# Antibody Fv variants against a bacterial virulence protein

The target was a bacterial virulence protein.

Target sequence: MIKSIDHIVLTAQNIEQTITFYCDVLEMQLETFAPPDGSPARQALKFGNQKINLHDAKAPYVPHAKNPTSGAIDICFLSDLSIQEWIKRFGSHNIPIENGPVQKTGATGPLMSIYVRDPDGSLIEISNQI

Starting heavy (HC) and light (LC) chains, each numbered sequentially: VH: QVQLQESGPGLVKPSETLSLTCTVSGFSVSNYQWHWVRQAPGKGLEWLGVIDAFRDTNYNTPFTSRLTISVDTSKNQFSLKLSSVTAADTAVYYCARFDGLDGEHWGQGTLVTVSS VL: EIVLTQSPDFQSVTPKEKVTITCRASQSVGSKLHWYQQKPDQSPKLLIKHAVLLVSGIPSRFSGSGSGTDFTLTINSLEAEDAATYYCQQRNFDFSTFGQGTKLEIK

The predicted pose of the binder on its target:
Amino acid sequence: MIKSIDHIVLTAQNIEQTITFYCDVLEMQLETFAPPDGSPARQALKFGNQKINLHDAKAPYVPHAKNPTSGAIDICFLSDLSIQEWIKRFGSHNIPIENGPVQKTGATGPLMSIYVRDPDGSLIEISNQI
Amino acid sequence: QVQLQESGPGLVKPSETLSLTCTVSGFSVSNYQWHWVRQAPGKGLEWLGVIDAFRDTNYNTPFTSRLTISVDTSKNQFSLKLSSVTAADTAVYYCARFDGLDGEHWGQGTLVTVSS
Amino acid sequence: EIVLTQSPDFQSVTPKEKVTITCRASQSVGSKLHWYQQKPDQSPKLLIKHAVLLVSGIPSRFSGSGSGTDFTLTINSLEAEDAATYYCQQRNFDFSTFGQGTKLEIK
């Protein structure tokens, strides 16, 4: 029985810029691990009990999605930090709010959401449960 | 191209107010967070404080009663005032922007000496 | 307040050797730990972000490791130009602190 999403893969055009957005702006944690076979270290973005594994668009790890394309993710993150505080944080990093605050239907109930773009144009929704 | 340049008097008398300005070129001071850092001669880096895009400030604890950071959007500048200075405030003062997708930027630093 | 303690304060080193510098945080900073190099009369230069991410343009002999409270900067095969003072920095959204610095000199 499927319980939850454990991780997803994000294909990034520029790894450094992607890490800056997700770690400095969204306050995720960077994890780096070295595979035991000696292949190059890999990076992930950790938050809560989940992670996003990073692939470089120039050299995606095998196996990967059929079309490992940058800017292709549309994802919603839940946060206990208020939407007003998120608006302040995005302004402090010069990240425009594309839409919201707006009420949306979430998996477990209604959300109050704002939308931004990551460096590759992926759509990022930040939501409070209401 | 983003550039940061500190300016102000190089000499300040004890008990007076140290006042510095950082001029920002290539970007609007109304965005991002803007920091002040100092370094006494022969000593380490000391973070002083930050002002954000909404003019909210946060200061390092020893400076909360003496430090003011402000923004002048018409001149694209942000400023530092440190009151009641002593010789211990002699340092090189840097302005900086840590955040941003295009990397981190520092001014070149300006020496301020506190001496009678 | 988060205090960063570096070790050693000073190290005399020989070219080509491996050098390690440590930084210990008084409480967990997760991955939010950064490393700077500063040469005399220069502004600090960012080397490593988020404990491990080598900044573009920085030589690959520099690497970082650690998470939580204990972090290490490593210089593999030291070069003469690496003589400098090194600082760790933690920062969250609106606050930052630096370690006291580690000075490396060439023997």
């Amino acid at each position: 029985m499927i319980k939850s999403i454990d991780h997803i893969v994000l294909t990034a055009q520029n790894i450094e810029q992607t890490i800056t957005f997700y770690c400095d702006v969204l306050e995720m944690q960077l994890e780096t691990f070295a595979p035991p076979d000696g292949s190059p270290a890999r990076q992930a973005l950790k938050f809560g009990n989940q992670k996003i594994n990073l692939h470089d668009a120039k050299a995606p790890y095998v196996p990967h999605a059929k079309n490992p394309t940058s800017g292709a993710i549309d994802i919603c993150f839940l946060s206990d930090l208020s939407i007003q505080e998120w608006i302040k944080r995005f302004g402090s990093h010069n990240i425009p709010i594309e839409n919201g605050p707006v009420q949306k239907t979430g998996a477990t109930g209604p959300l109050m959401s704002i939308y931004v773009r990551d460096p590759d144009g992926s759509l990022i929704e930040i939501s409070n449960q209401i | 191209q983003v550039q940061l340049q500190e300016s102000g008097p190089g000499l300040v008398k004890p008990s007076e107010t140290l006042s510095l300005t950082c001029t920002v070129s290539g970007f609007s001071v109304s965005n991002y967070q803007w920091h002040w850092v100092r370094q006494a001669p022969g000593k380490g880096l000391e973070w002083l404080g930050v002002i954000d895009a909404f003019r909210d400030t946060n200061y390092n604890t020893p400076f909360t009663s003496r430090l003011t950071i402000s923004v002048d959007t018409s001149k694209n500048q942000f400023s530092l005032k440190l009151s009641s200075v002593t010789a211990a405030d002699t340092a090189v003062y840097y302005c900086a922007r840590f955040d941003g997708l295009d990397g981190e930027h520092w001014g070149q630093g300006t020496l301020v000496t506190v001496s009678s | 307040e988060i205090v960063l303690t570096q070790s050693p304060d000073f190290q005399s080193v020989t070219p080509k050797e491996k050098v390690t510098i440590t930084c210990r945080a008084s409480q967990s900073v997760g991955s939010k730990l950064h490393w700077y190099q500063q040469k005399p009369d220069q502004s600090p230069k960012l080397l490593i972000k988020h404990a491990v991410l080598l900044v573009s343009g920085i030589p690959s002999r520099f690497s970082g490791s650690g998470s939580g409270t204990d972090f290490t900067l490593t210089i593999n095969s030291l070069e003469a130009e690496d003589a400098a003072t090194y600082y760790c920095q933690q920062r969250n959204f609106d606050f930052s602190t630096f370690g006291q610095g580690t000075k490396l000199e060439i023997k």

All structures and binding outcomes are predictions, with no experimental measurements behind them.

## 1. HC 32, 53 and 99; LC 52

Under HC edits Y to H at position 32, A to V at 53 and D to G at 99, plus LC V to T at 52, predicted binding was better. The larger HC V53 packed against target K88 and S92, and LC T52, with its added hydroxyl, hydrogen-bonded to target T32. HC positions 32 and 99 lost their packing on target H93, and HC Q33 lost its backbone bond to target S92. All four edits were carried forward, though not all necessarily helped.

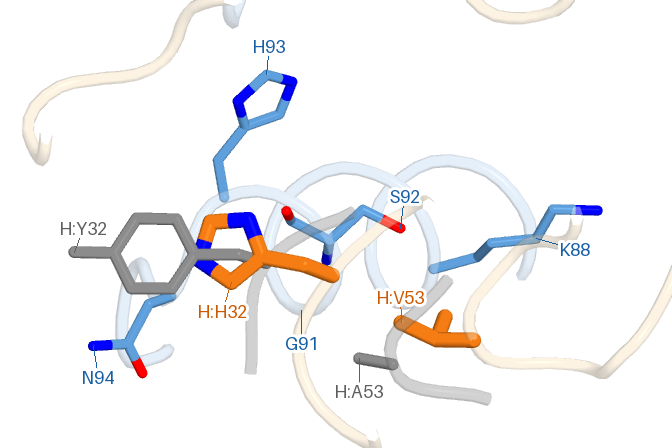
HC Y to H at 32 and A to V at 53, with old side chains gray, new ones orange and target K88, S92 and H93 blue. Here and below, any dashes link polar atoms that lie close in one sampled model; a bond that most other predictions lack is treated as absent in the text.

## 2. HC 31; LC 30

What N to Y at HC position 31 and G to N at LC position 30 produced was much weaker predicted binding. HC N31 had only grazed target G91 to N94, and LC G30 target Q29. The variant could not be placed reliably, so crowding by either larger residue was only a possibility.

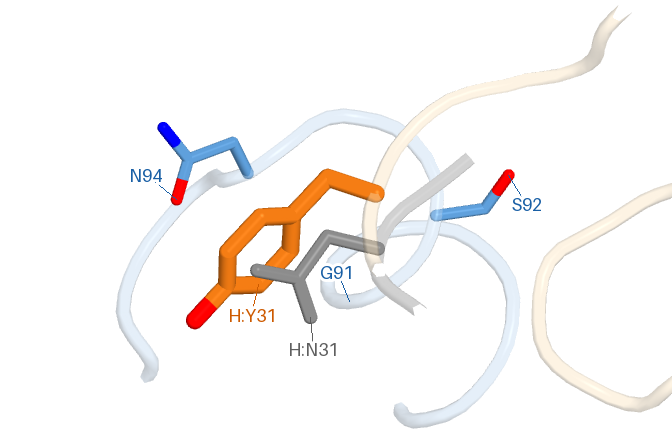
HC N to Y at 31, beside target G91, S92 and N94.

## 3. LC 55 and 93

Introducing V to A at LC position 55 and F to Y at LC 93 brought a decline in predicted binding. Position 55 remained marginal to target E16. In CDR-L3, Y93 still packed against target R89 but no longer against S92, suggesting that the added hydroxyl fitted poorly, although the edits were not separated.

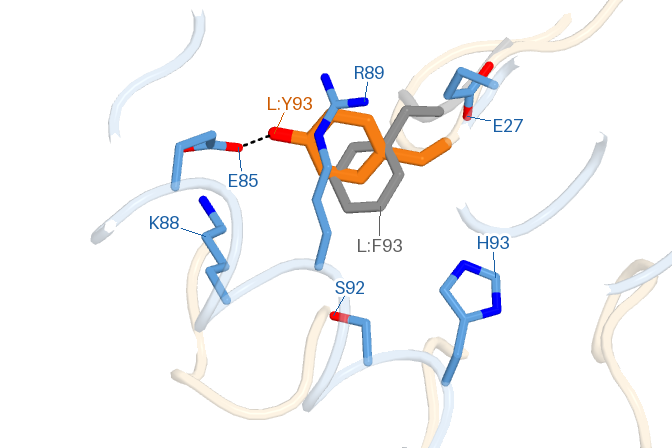
LC F to Y at 93, near target R89 and S92.

## 4. LC 49

K to H at LC position 49 was a large loss for predicted binding. This framework lysine had formed a salt bridge with target E16 and a hydrogen bond with target T20. Histidine, shorter and mostly uncharged, merely brushed target Q17 in an altered pose, implying that lysine's reach and charge helped orient the antibody.

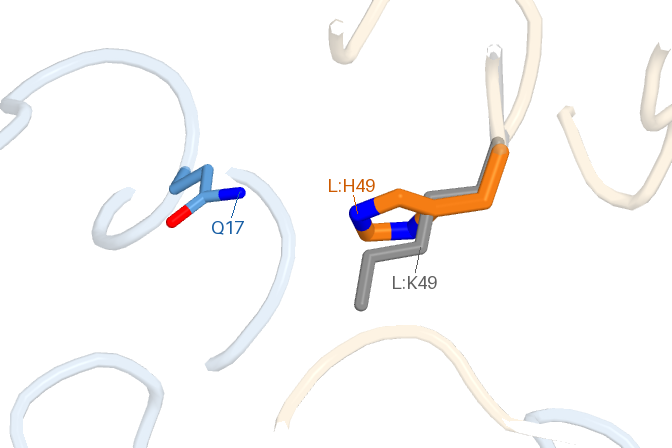
LC K to H at 49, near target Q17, with the old binder overlaid on the new pose.

## 5. LC 31

Under S to N at LC position 31, modelled binding was far worse. The CDR-L1 serine had lain against a target strand, hydrogen-bonding to Q29 and the backbone of L30. No dependable complex emerged with asparagine, which is also polar but may have been too long for this close fit.

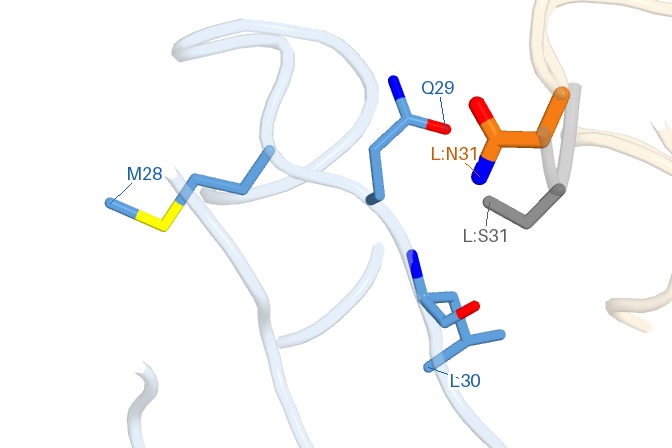
LC S to N at 31, beside target M28, Q29 and L30.

## 6. HC 33; LC 32, 50 and 53

Q to Y at HC position 33, with LC edits K to T at 32, H to M at 50 and L to Y at 53, produced far weaker predicted binding. LC K32 had hydrogen-bonded to the target backbone at C23 and M28, and LC H50 to target D24, while LC L53 had packed against target E16 and I19. HC Q33 had contributed little contact. Losing hydrogen bonds was a plausible cause, but the pose was uncertain and no edit could be singled out.

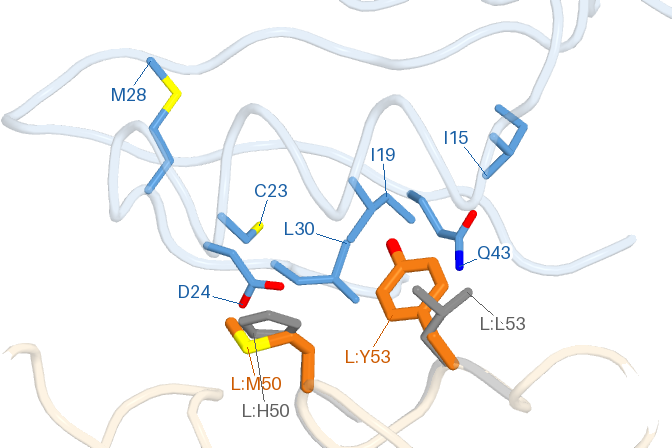
LC H to M at 50 and L to Y at 53, overlaid on the earlier pose near target I19, C23 and D24.

## 7. LC 31 and 56

Introducing S to V at LC position 31 and S to H at LC 56 gave a steep decline in predicted binding. LC S56 had only skimmed target E16. Valine removed the hydroxyl facing target Q29 and L30, which seemed the likelier cause, although no trustworthy pose was available to support this.

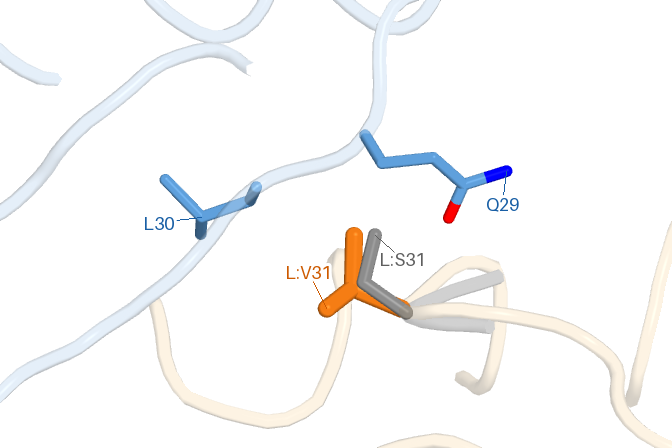
LC S to V at 31, overlaid on the earlier pose beside target Q29 and L30.

## 8. LC 31

S to L at LC position 31 was a large loss for computed binding. Leucine's side chain cannot hydrogen-bond to target Q29 or L30, and the antibody's placement was again unresolved. Together with the asparagine and valine variants, this suggested a need for both small size and a hydroxyl.

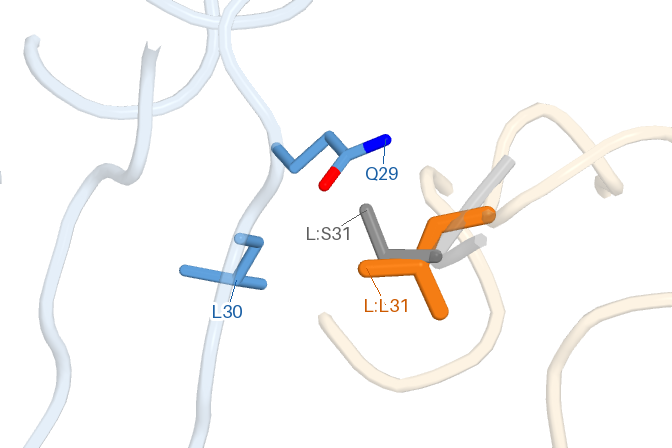
LC S to L at 31, beside target Q29 and L30.

## 9. HC 32, 54 and 101; LC 93

Under HC edits H to Q at position 32, F to D at 54 and L to P at 101, plus LC F to I at 93, predicted binding was essentially unaffected. HC Q32 preserved the contacts with target S92, and HC D54 traded packing on target K88 for a salt bridge. HC P101 reached target V25 and H93 as well as T20, whereas LC I93 lost contact with target S92. Gains and losses may have cancelled, and the edits were not kept.

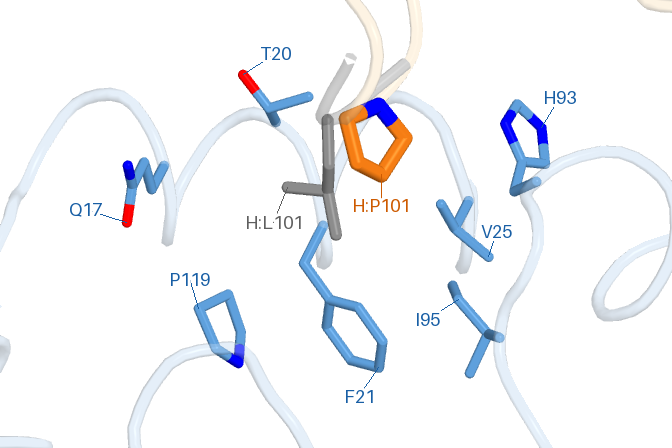
HC L to P at 101, among target T20, V25 and H93.

## 10. HC 32 and 53; LC 49 and 93

HC edits H to F at position 32 and V to I at 53, with LC edits K to E at 49 and F to L at 93, produced much weaker predicted binding. Charge reversal at LC 49 probably turned the salt bridge with target E16 into repulsion. However, the other replaced residues had all touched target S92, and without a reliable pose the cause stayed open.

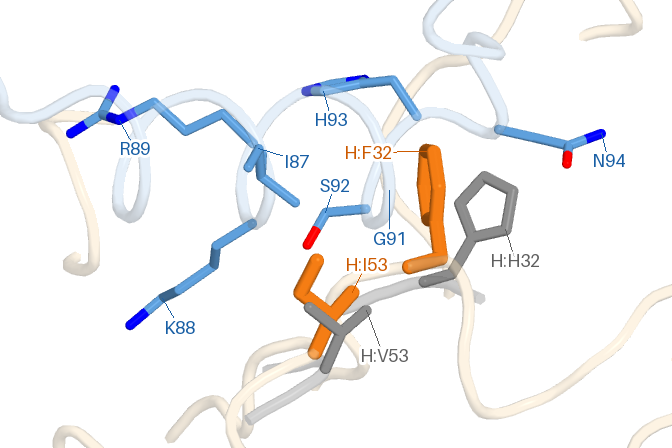
HC H to F at 32 and V to I at 53, overlaid on the earlier pose near target K88 and S92.

## 11. HC 32

Introducing H to Y at HC position 32 gave a large improvement in predicted binding over the best design so far, variant 1. Histidine had engaged target S92, whereas the restored CDR-H1 tyrosine packed against target H93 and N94 at the helix end and hydrogen-bonded to N94. Neighbouring HC Q33 regained its backbone bond to target S92, suggesting that the larger ring seated the loop better. The edit was carried forward.

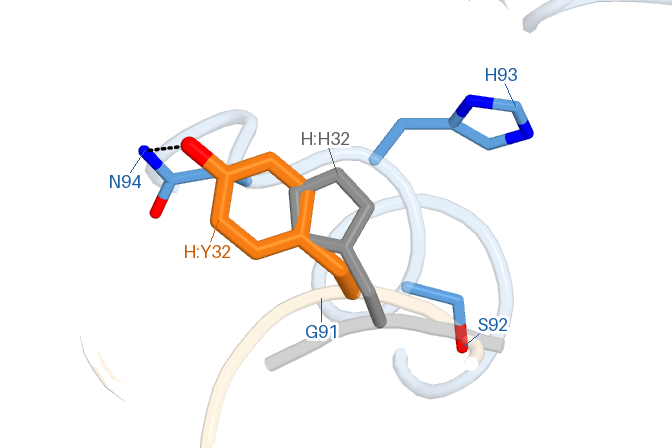
HC H to Y at 32, beside target S92, H93 and N94.

## 12. HC 31; LC 32

N to Q at HC position 31 with K to Y at LC position 32 was a large loss for predicted binding. HC N31 had rested against target N94, and LC K32 had hydrogen-bonded to the target backbone at C23 and E27. A rigid ring might replace that flexible donor poorly, but the complex was too uncertain to assign the loss.

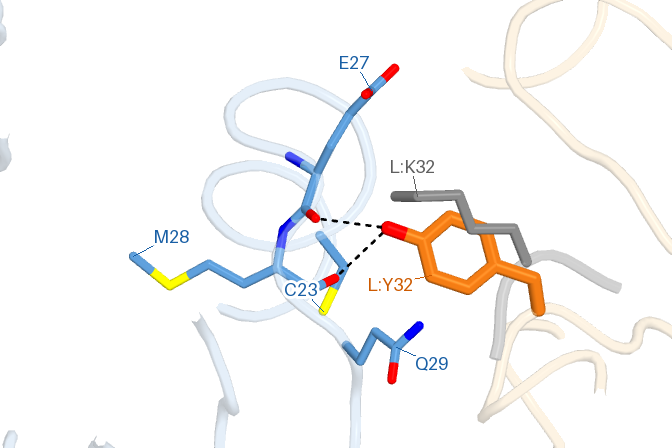
LC K to Y at 32, near target C23, E27 and M28.

## 13. HC 102

Under D to H at HC position 102, predicted binding was about the same. Aspartate had lightly touched target N94, and histidine only grazed target H93 and N94, so charge seemed unimportant at this peripheral CDR-H3 site. The edit was not kept.

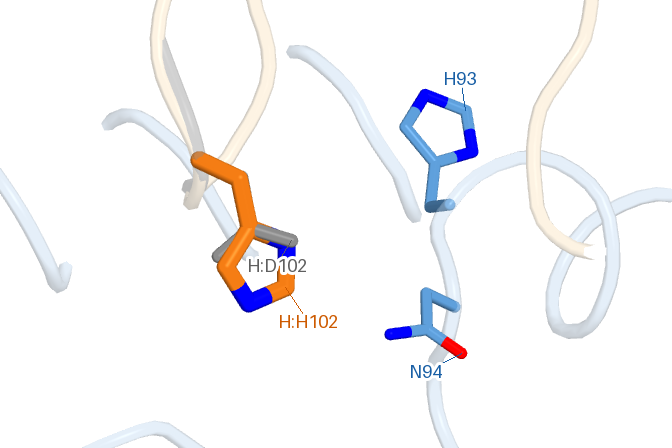
HC D to H at 102, near target H93 and N94.

## 14. LC 55 and 94

What V to N at LC position 55 and D to Y at LC 94 produced was tighter predicted binding. Position 55 stayed at the fringe of target E16. In CDR-L3, D94 had made no lasting contact, while Y94 packed against and hydrogen-bonded to E85 and R89, a turn apart on a target helix. Its ring and hydroxyl offered a plausible explanation, though neither edit was tested alone. Both were carried forward.

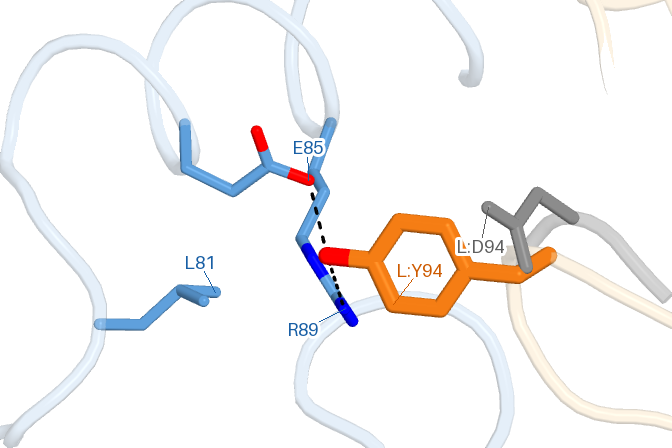
LC D to Y at 94, beside target E85 and R89.

## 15. HC 101

Introducing L to I at HC position 101 brought a decline in predicted binding from the best design so far. In CDR-H3, leucine had nestled among target Q17, T20, F21 and P119, of which isoleucine retained T20 and F21. Branching nearer the backbone apparently filled this site less well.

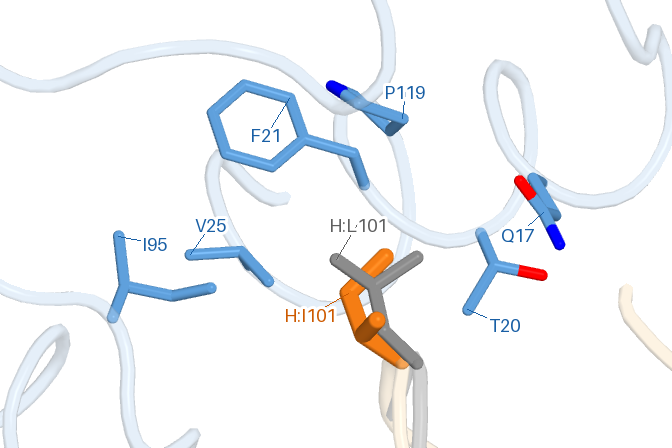
HC L to I at 101, among target Q17, T20, F21 and P119.

## 16. HC 52 and 100

D to S at HC position 52 with G to E at HC 100 was a large loss for modelled binding. HC D52 had formed a salt bridge with target K88, which serine cannot do. The HC G100 backbone had hydrogen-bonded to target D24, which a glutamate might crowd or repel. Either edit could have been responsible, as the variant had no well-defined pose.

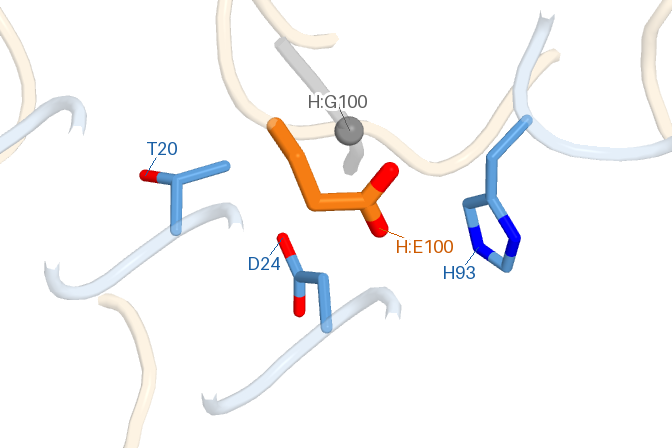
HC G to E at 100, overlaid on the earlier pose near target T20, D24 and H93.

## 17. LC 32

Under K to M at LC position 32, predicted binding was far worse. Methionine still packed against target E27 but lost lysine's hydrogen bonds to the target backbone at E27 and M28. HC Y32, V53 and F54 also lost contacts. Because methionine resembles lysine in shape, the missing amino group was the probable cause.

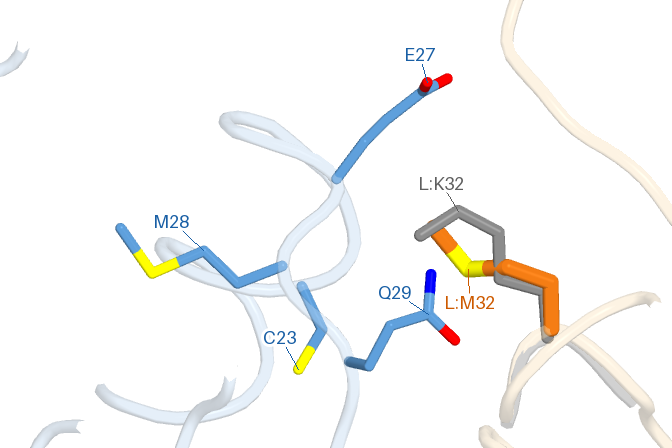
LC K to M at 32, beside target E27 and M28.

## The best design and what the predictions favored

Variant 14 ranked highest, with far better predicted binding than the start. It retained HC edits A to V at 53 and D to G at 99, and LC edits V to T at 52, V to N at 55 and D to Y at 94.

Final sequences: VH: QVQLQESGPGLVKPSETLSLTCTVSGFSVSNYQWHWVRQAPGKGLEWLGVIDVFRDTNYNTPFTSRLTISVDTSKNQFSLKLSSVTAADTAVYYCARFGGLDGEHWGQGTLVTVSS VL: EIVLTQSPDFQSVTPKEKVTITCRASQSVGSKLHWYQQKPDQSPKLLIKHATLLNSGIPSRFSGSGSGTDFTLTINSLEAEDAATYYCQQRNFYFSTFGQGTKLEIK

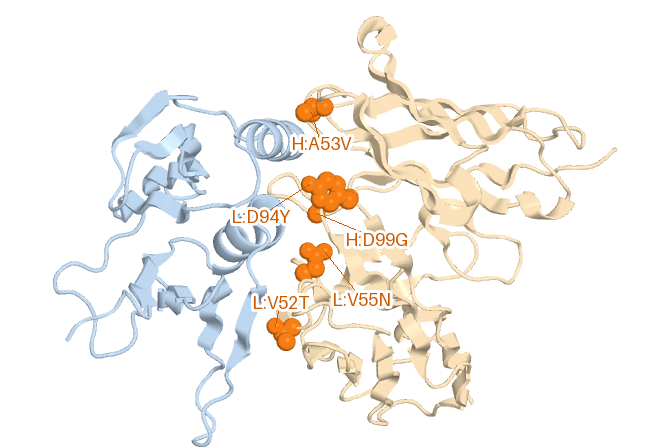
The final complex, with the target pale blue, the binder pale orange and side chains differing from the start as orange spheres.

Along target E85 to N94, the predictions favored tyrosine at HC 32 and probably LC 94, with acidic HC D52 and D56 and hydrophobic HC V53 around target K88. Near target F21 and P119, they preferred leucine to isoleucine at HC 101. Across target E16 to T32, they favored well-fitted polar groups: serine at LC 31, lysines at LC 32 and 49 and, less certainly, LC H50 and T52. They argued against enlarging LC S31 or replacing either lysine and, from combined edits only, against losing HC D52 or placing an acid beside target D24.